The target is a TfoX domain-containing protein from Actinomycetes.

Target sequence: MAFDAELAERVRDVLGPRAGLAEKRMFSGLAFLLDGNMVCAVMSRGLMLRVGPDAYPTAIIQDGVSPFEMRGRAMNGWVLVDPAAVAGTDALIDWLDQGVRFAGGLPPGGTAKKKASRRTARGAAS

Starting minibinder sequence: HVNYSIDEVVEFGTNFAASNFERTRAKLGIEDKDEVIEVVIKKAYHAIGDTLEEDGAPPLDMDQLIEVFSRIQDRLRAKYGLN

Predicted complex (target, then binder):
Amino acid sequence: MAFDAELAERVRDVLGPRAGLAEKRMFSGLAFLLDGNMVCAVMSRGLMLRVGPDAYPTAIIQDGVSPFEMRGRAMNGWVLVDPAAVAGTDALIDWLDQGVRFAGGLPPGGTAKKKASRRTARGAAS
Amino acid sequence: HVNYSIDEVVEFGTNFAASNFERTRAKLGIEDKDEVIEVVIKKAYHAIGDTLEEDGAPPLDMDQLIEVFSRIQDRLRAKYGLN
């Protein structure tokens, strides 16, 4: 299994249904986006979560939370939350709420914003 | 230093993944083309990362990665007749 399907179901239950919520596969994980801005992703290692640069210092000192790294580089404002740290429903809700608050404060996401004609025009050709 | 546009990264990743498609399909015995695409996109992710590091280009942030790999997936699905 490329990602934790049980955790993905729990995340889906907490976040949805919600206007603007979408799911997208990426890097063997399942990302959840709000109005085109990623809130979190469920991966095999746990819950990747966007808390943003302001909340990041407080988040990474919590038990079971570490900087999210890709190819050895920490992704600024992103944390990895261990499965044990979100095993309880209340803990999962609290962490996801942080991600929703951050993403909800952003303008519509890059993919939605970049709705440029490229994909639609190319796909409509025939 | 080298600076890649998102379009260039998408093109590189798509070509890399496509060049690996049939070998991956045959080697793993996977009949579902979407499953093959998922595997070759992972290979492309690593190739993109290696190329950016080797050339001293800035790494992609998560929003850029999401855009890049969504677009690569769309192109591969179109190439292999899935949409």

All structures and binding changes described here are computed predictions, not laboratory measurements.

Q: The first mutant carries I66->K and F69->Y in binder helix 3. I66 rests against target M26 and M38, while F69 grazes target F27. What happens to computed binding?

A: It goes down sharply, and the model cannot place the binder reliably. The lysine is the likelier cause, since burying a charge between methionines is costly, but the edits are not tested separately. The starting design stays.

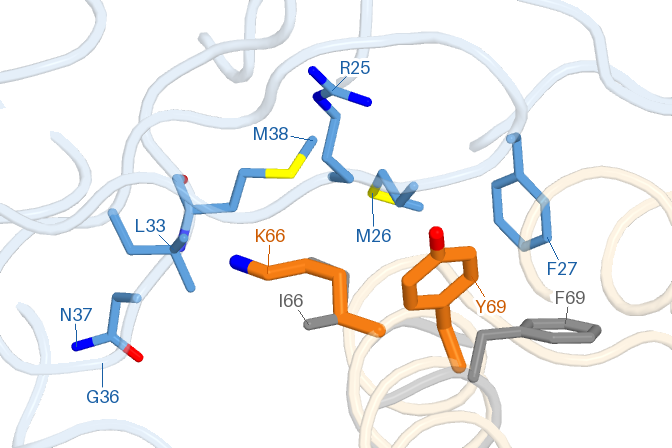
I66->K and F69->Y laid onto the earlier pose near target M26, F27 and M38, with old side chains gray, new ones orange and target residues blue. Dashes in these pictures mark polar contacts in a single prediction; a bond that most other predictions lack is treated as absent in the text.

Q: Binder G49, in helix 2, lightly touches target R71. Binder M62, in helix 3, nestles among target M48, F68, M70, M75 and W78. How does a mutant with G49->M and M62->E fare?

A: Computed binding goes far down, with no trustworthy pose, and neither edit is kept. Those methionines and aromatic rings form a greasy pocket that probably cannot compensate a glutamate for the water it would lose.

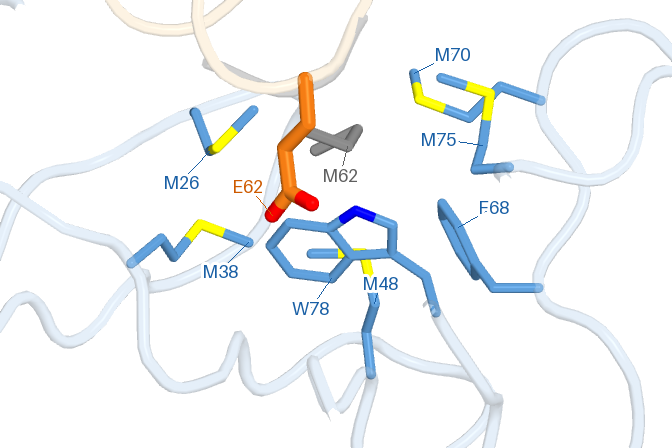
M62->E laid onto the earlier pose among target M48, F68, M70, M75 and W78.

Q: In binder helix 2, K42 brushes target S28, and Y45 lies against target F27, M70 and R71. What follows from K42->D and Y45->M?

A: Computed binding goes up, making this the best design so far. Neither new residue keeps a steady contact. Elsewhere, binder E38 now leans on target R25 and binder F69 on target M26, while binder M62 loses target M70 and binder S70 loses its packing against target K24. These contacts do not clearly explain the gain, though swapping a positive charge for a negative one may suit a surface rich in arginine.

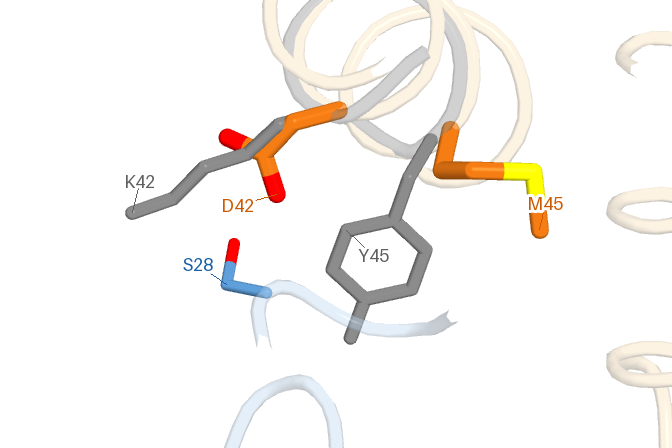
Y45->M and K42->D near target S28, with the old binder laid onto the new pose.

Q: In helix 3 of the best design so far, L65 touches target M70, and I66 meets target M26, F27, M38 and W78. What do L65->M and I66->M do?

A: Computed binding goes down, and the edits are dropped. The binder takes a different pose: its M65 has no lasting contact, and its M66 leaves target M26 and F27 to sit among M38, M48, M70, M75 and W78. Methionine is nonpolar too, so the branched shapes of the original residues probably matter.

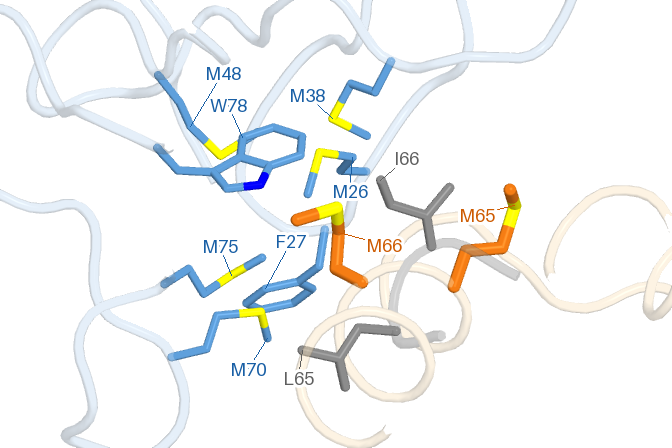
I66->M and L65->M with target M26, F27, M38, M48, M70, M75 and W78.

Q: Binder E38, in helix 2, lies along target R25 and forms a salt bridge with it. Binder F69 covers target M26 and F27. Which way do E38->D and F69->Y move the prediction?

A: Computed binding goes up, and this mutant becomes the best design so far. Both new residues keep the old contacts, and binder D42 gains a hydrogen bond to target S28. The shorter acid may draw helix 2 into a closer fit, although neither edit can be credited alone.

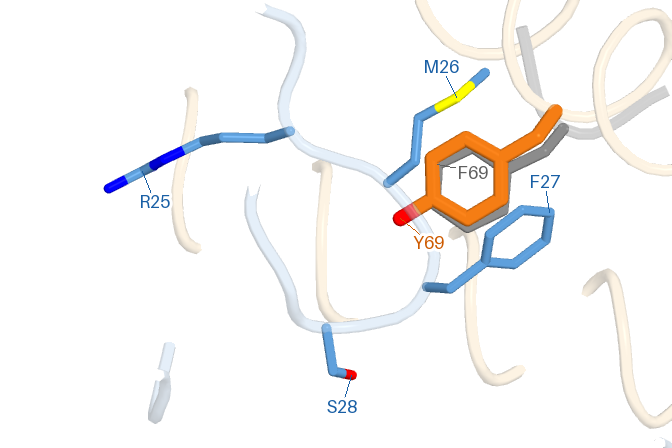
F69->Y beside target R25, M26, F27 and S28.

Q: Two acids in binder helix 2 form salt bridges, D38 with target R25 and E53 with target R71. What is the effect of D38->V and E53->I?

A: Computed binding goes down, so both acids stay. The new side chains only skim the arginines, and binder D42 loses its bond to target S28. Nonpolar groups cannot replace the charge pairing, which probably accounts for the loss.

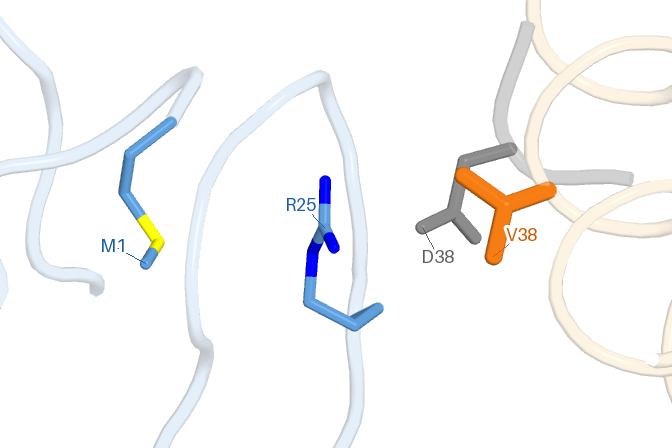
D38->V near target M1 and R25.

Q: Also in binder helix 2, E35 makes faint contact with target R25, as G49 does with target R71. How does the mutant with E35->G and G49->P compare?

A: Its computed binding goes down, and it is set aside. Binder G35 has no steady partner, while P49 presses against target R71. That added contact may come at the helix's expense, because proline interrupts backbone hydrogen bonding and glycine adds flexibility.

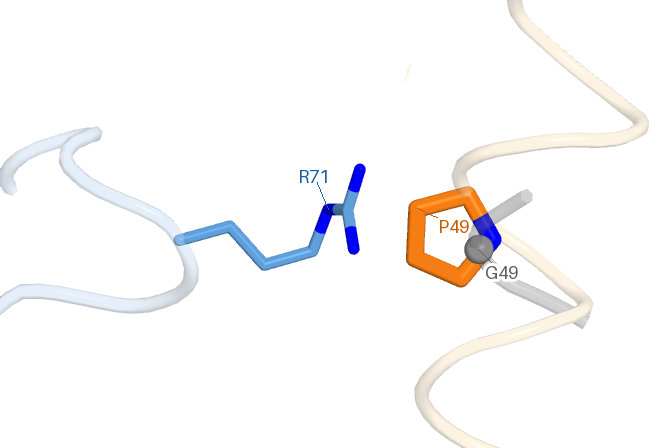
G49->P next to target R71.

Q: Binder M62 now sits among target F27, M48, F68, M75 and W78. Farther along helix 3, S70 hydrogen-bonds to target K24. What comes of M62->I and S70->W?

A: Computed binding goes down steeply, and the edits are discarded. The pose shifts, with binder I62 reaching only target M75 and W78, and binder W70 lying on target K24, M26 and L33. Binder I66 loses target F27 and W78, and the bond from binder D42 to target S28 breaks. Isoleucine may be too short for the pocket, and the bulky tryptophan may push the helix aside.

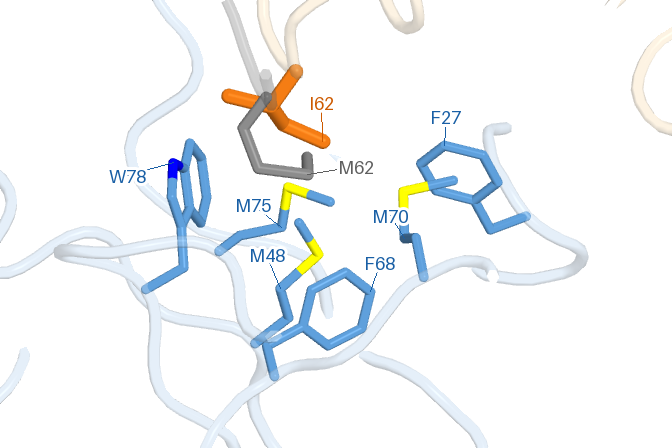
M62->I with target F27, M48, F68, M70, M75 and W78.

Q: Binder D38 lies against target R25 in a salt bridge, and binder D42 hydrogen-bonds to target S28. What do D38->Q and D42->E bring?

A: Computed binding stays about level, and the best design so far is unchanged. Binder Q38 still touches target R25 without pairing charges, and binder E35 picks up a salt bridge there. Binder E42 rests on target F27 and S28 and hydrogen-bonds to the backbone of that loop. These new contacts may offset the lost one, suggesting that more than one acid can serve R25.

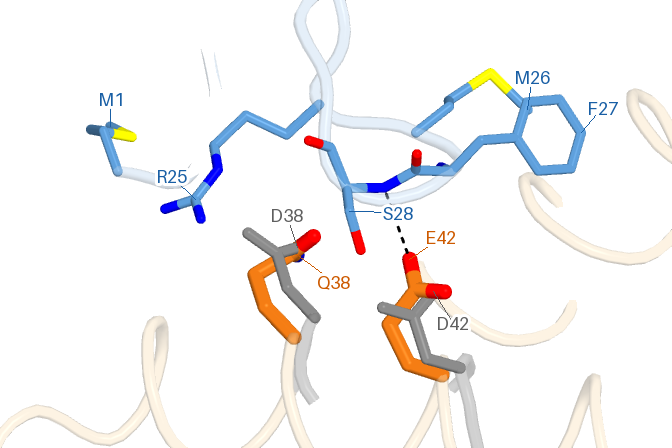
D42->E and D38->Q near target R25, M26, F27 and S28.

Q: In binder helix 3, D63 forms a salt bridge with target R50, and L65 contacts target F27 and M70. Where do D63->E and L65->V take the prediction?

A: Computed binding goes down by a wide margin, and neither edit is carried forward. Both new residues keep the same partners. There are even additions: binder D32 pairs with target R25, binder M62 regains target M70, and binder Y69 bonds to the backbone of target F27. The contacts do not explain this result, though valine's smaller size and weaker preference for helices could contribute.

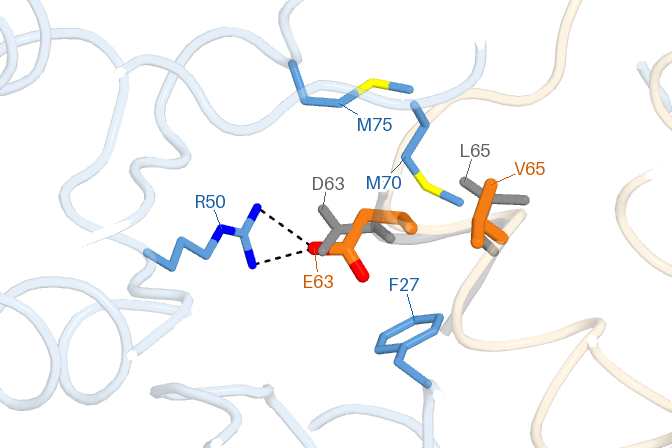
L65->V and D63->E with target F27, R50, M70 and M75.

Q: With binder D63 paired to target R50, and binder Y69 lying over target M26 and F27, what results from D63->W and Y69->R?

A: Computed binding goes far down, leaving no dependable pose, and the mutant is dropped. Tryptophan removes the charge partner of target R50 and adds bulk, while the new arginine brings positive charge toward target K24 and R25. Either could be responsible.

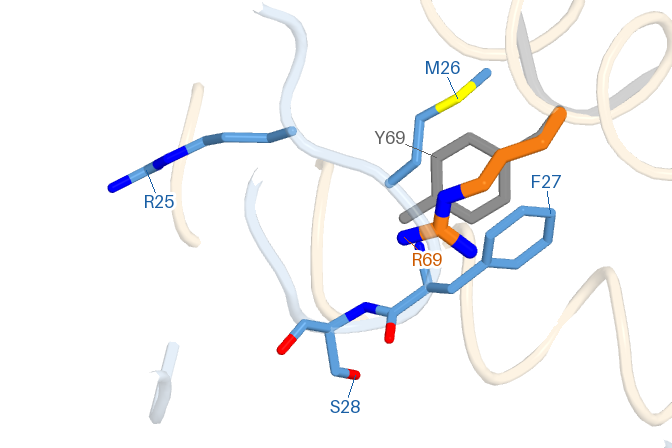
Y69->R laid onto the earlier pose near target R25, M26, F27 and S28.

Q: Binder D50, in helix 2, forms a salt bridge with target R71, as binder D63 does with target R50. How do D50->N and D63->M turn out?

A: Computed binding goes down heavily, so both aspartates remain. Binder N50 still hydrogen-bonds to target R71, but binder M63 merely brushes target R50 and W78. The likely cost is the loss of charge pairing at both arginines, which neutral side chains cannot make up.

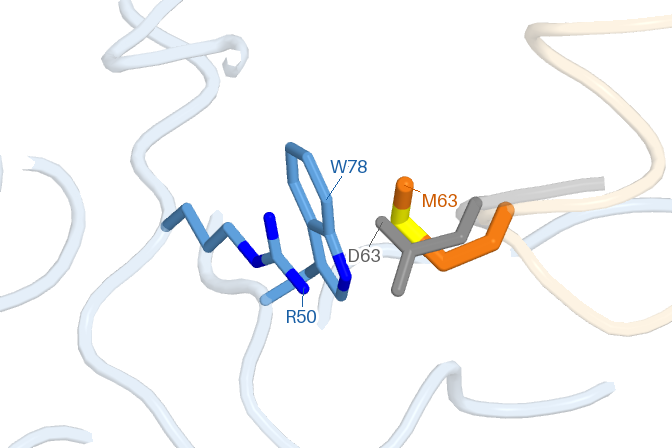
D63->M beside target R50 and W78.

Q: Binder I66 fits against target M26, F27, M38 and W78, and binder D74, later in helix 3, forms a salt bridge with target K24. What happens with I66->S and D74->Q?

A: There is a large drop in computed binding, and the edits are not kept. Binder S66 makes only glancing contact with target M26, F27 and M38, and binder Q74 finds no steady partner. The small, polar serine probably leaves a nonpolar gap unfilled, and the lost salt bridge may add to the damage.

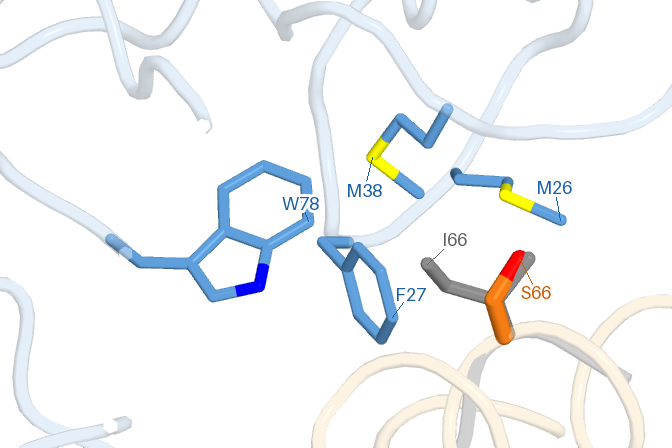
I66->S with target M26, F27, M38 and W78.

Q: Binder M45, in helix 2, has no consistent contact with the target, while binder M62 occupies the pocket of target F27, M48, F68, M75 and W78. What about M45->I with M62->E?

A: Computed binding goes far down, no convincing pose emerges, and the mutant is discarded. Glutamate at binder position 62 has now given this result alongside different partner edits, strengthening the inference that the pocket disfavors charge.

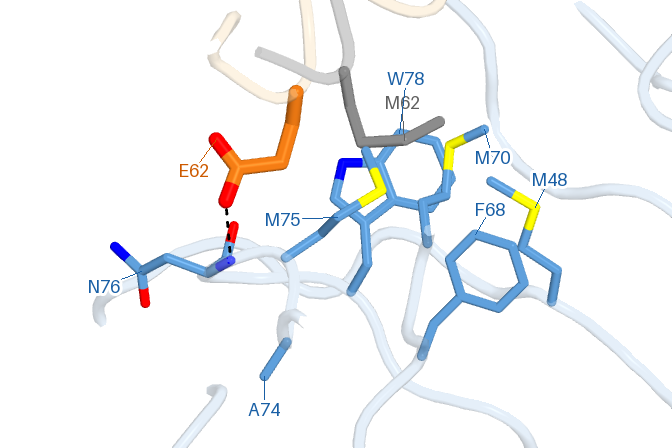
M62->E with target M48, F68, M70, M75 and W78.

Q: Binder E53 pairs with target R71, and binder Q73, in helix 3, hydrogen-bonds to the backbone of target R25. What is predicted for E53->L and Q73->A?

A: Computed binding goes down sharply, and the original residues stay. Neither replacement holds a contact. Binder L60 gains a backbone hydrogen bond with target R73, but binder R77 comes close to the like-charged target R25. Lost polar anchors, together with that repulsion, plausibly explain the fall.

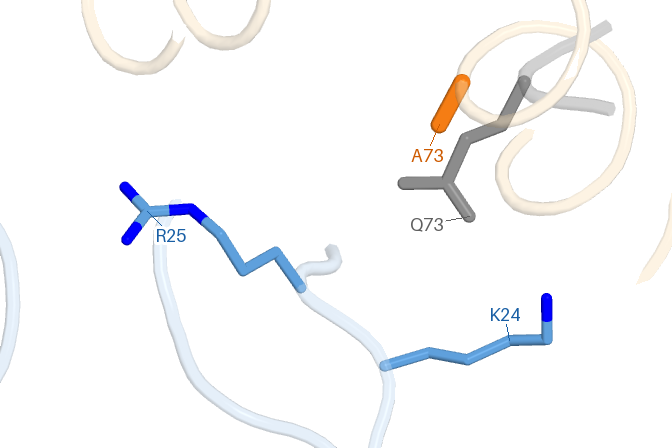
Q73->A near target K24 and R25.

Q: Binder D61, in the loop before helix 3, grazes target M75, and neighboring M62 fills the pocket around target M48, F68 and W78. How does a mutant with D61->I and M62->Y do?

A: Its computed binding goes down greatly, without a reliable pose, and it is dropped. A rigid ring tipped with a hydroxyl may not fit where flexible methionine does. Removing the aspartate could also unsettle the start of the helix.

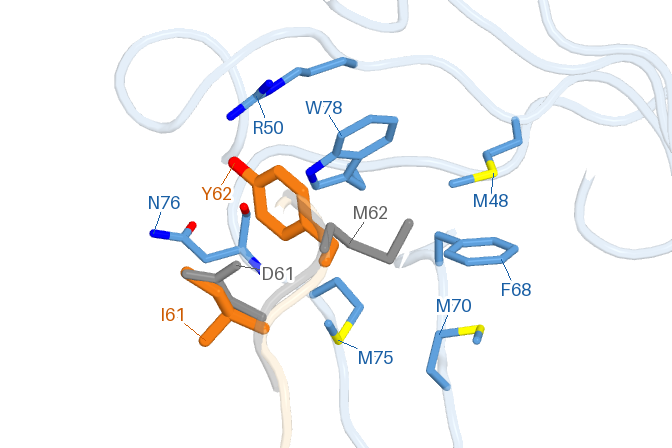
M62->Y and D61->I laid onto the earlier pose near target M48, F68, M70, M75 and W78.

Q: Binder H46, in helix 2, lightly contacts target R71, and binder Y69 rests on target M26 and F27. What do H46->K and Y69->D do?

A: Computed binding goes up, and both edits are kept. Binder K46 makes a backbone hydrogen bond with target R71. Binder D69 still touches target M26 and F27 and adds a hydrogen bond to the F27 backbone. Elsewhere, binder D34 meets target R25, binder D38 meets target S28, and binder S70 gains a backbone bond with target K24. A small acid may let helix 3 settle closer to this positively charged edge, though the edits' shares cannot be separated.

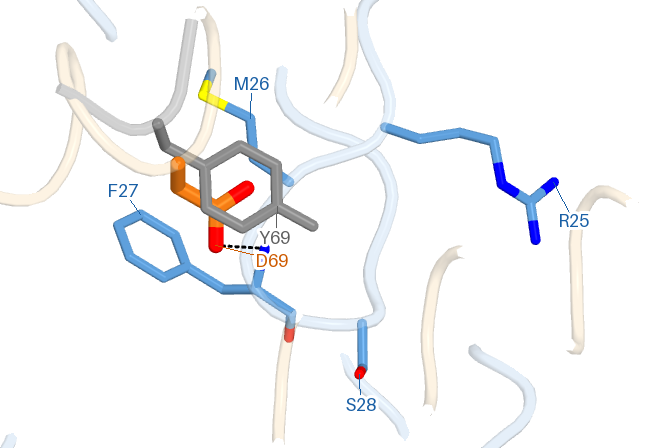
Y69->D beside target R25, M26, F27 and S28.

That mutant is the best design overall, with a confidently modelled interface and computed binding far above the start. Its net edits are E38->D, K42->D, Y45->M, H46->K and F69->D.

Final sequence: HVNYSIDEVVEFGTNFAASNFERTRAKLGIEDKDEVIDVVIDKAMKAIGDTLEEDGAPPLDMDQLIEVDSRIQDRLRAKYGLN

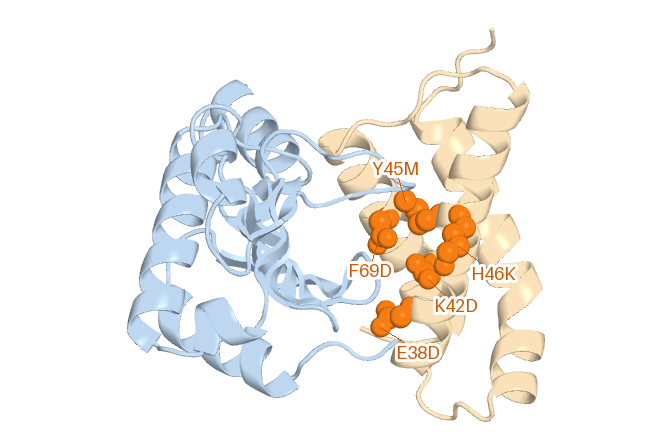
The whole final complex, with the target pale blue, the binder pale orange and side chains that differ from the start as orange spheres.

The predictions favor a nonpolar center on binder helix 3. Position 62 suits a flexible methionine reaching target F27, M48, F68, M75 and W78. Branched side chains flank it, leucine at 65 against target F27 and M70, and isoleucine at 66 against target M26, F27, M38 and W78.

Around that center, they favor acids facing the target's positive charges: binder D38 or a nearby acid for R25, D50 and E53 for R71, D63 for R50, and D74 for K24. Binder D69, S70 and Q73 supply hydrogen bonds along the target stretch from K24 to F27. Aromatic rings at binder positions 45 and 69 appear dispensable.

Since every mutant pairs its edits, each warning is an inference. The predictions argue against charged, polar or reshaped side chains at binder positions 62 and 66, replacing L65 or D63 even conservatively, removing acids with nothing to take over their salt bridges, and putting proline inside helix 2.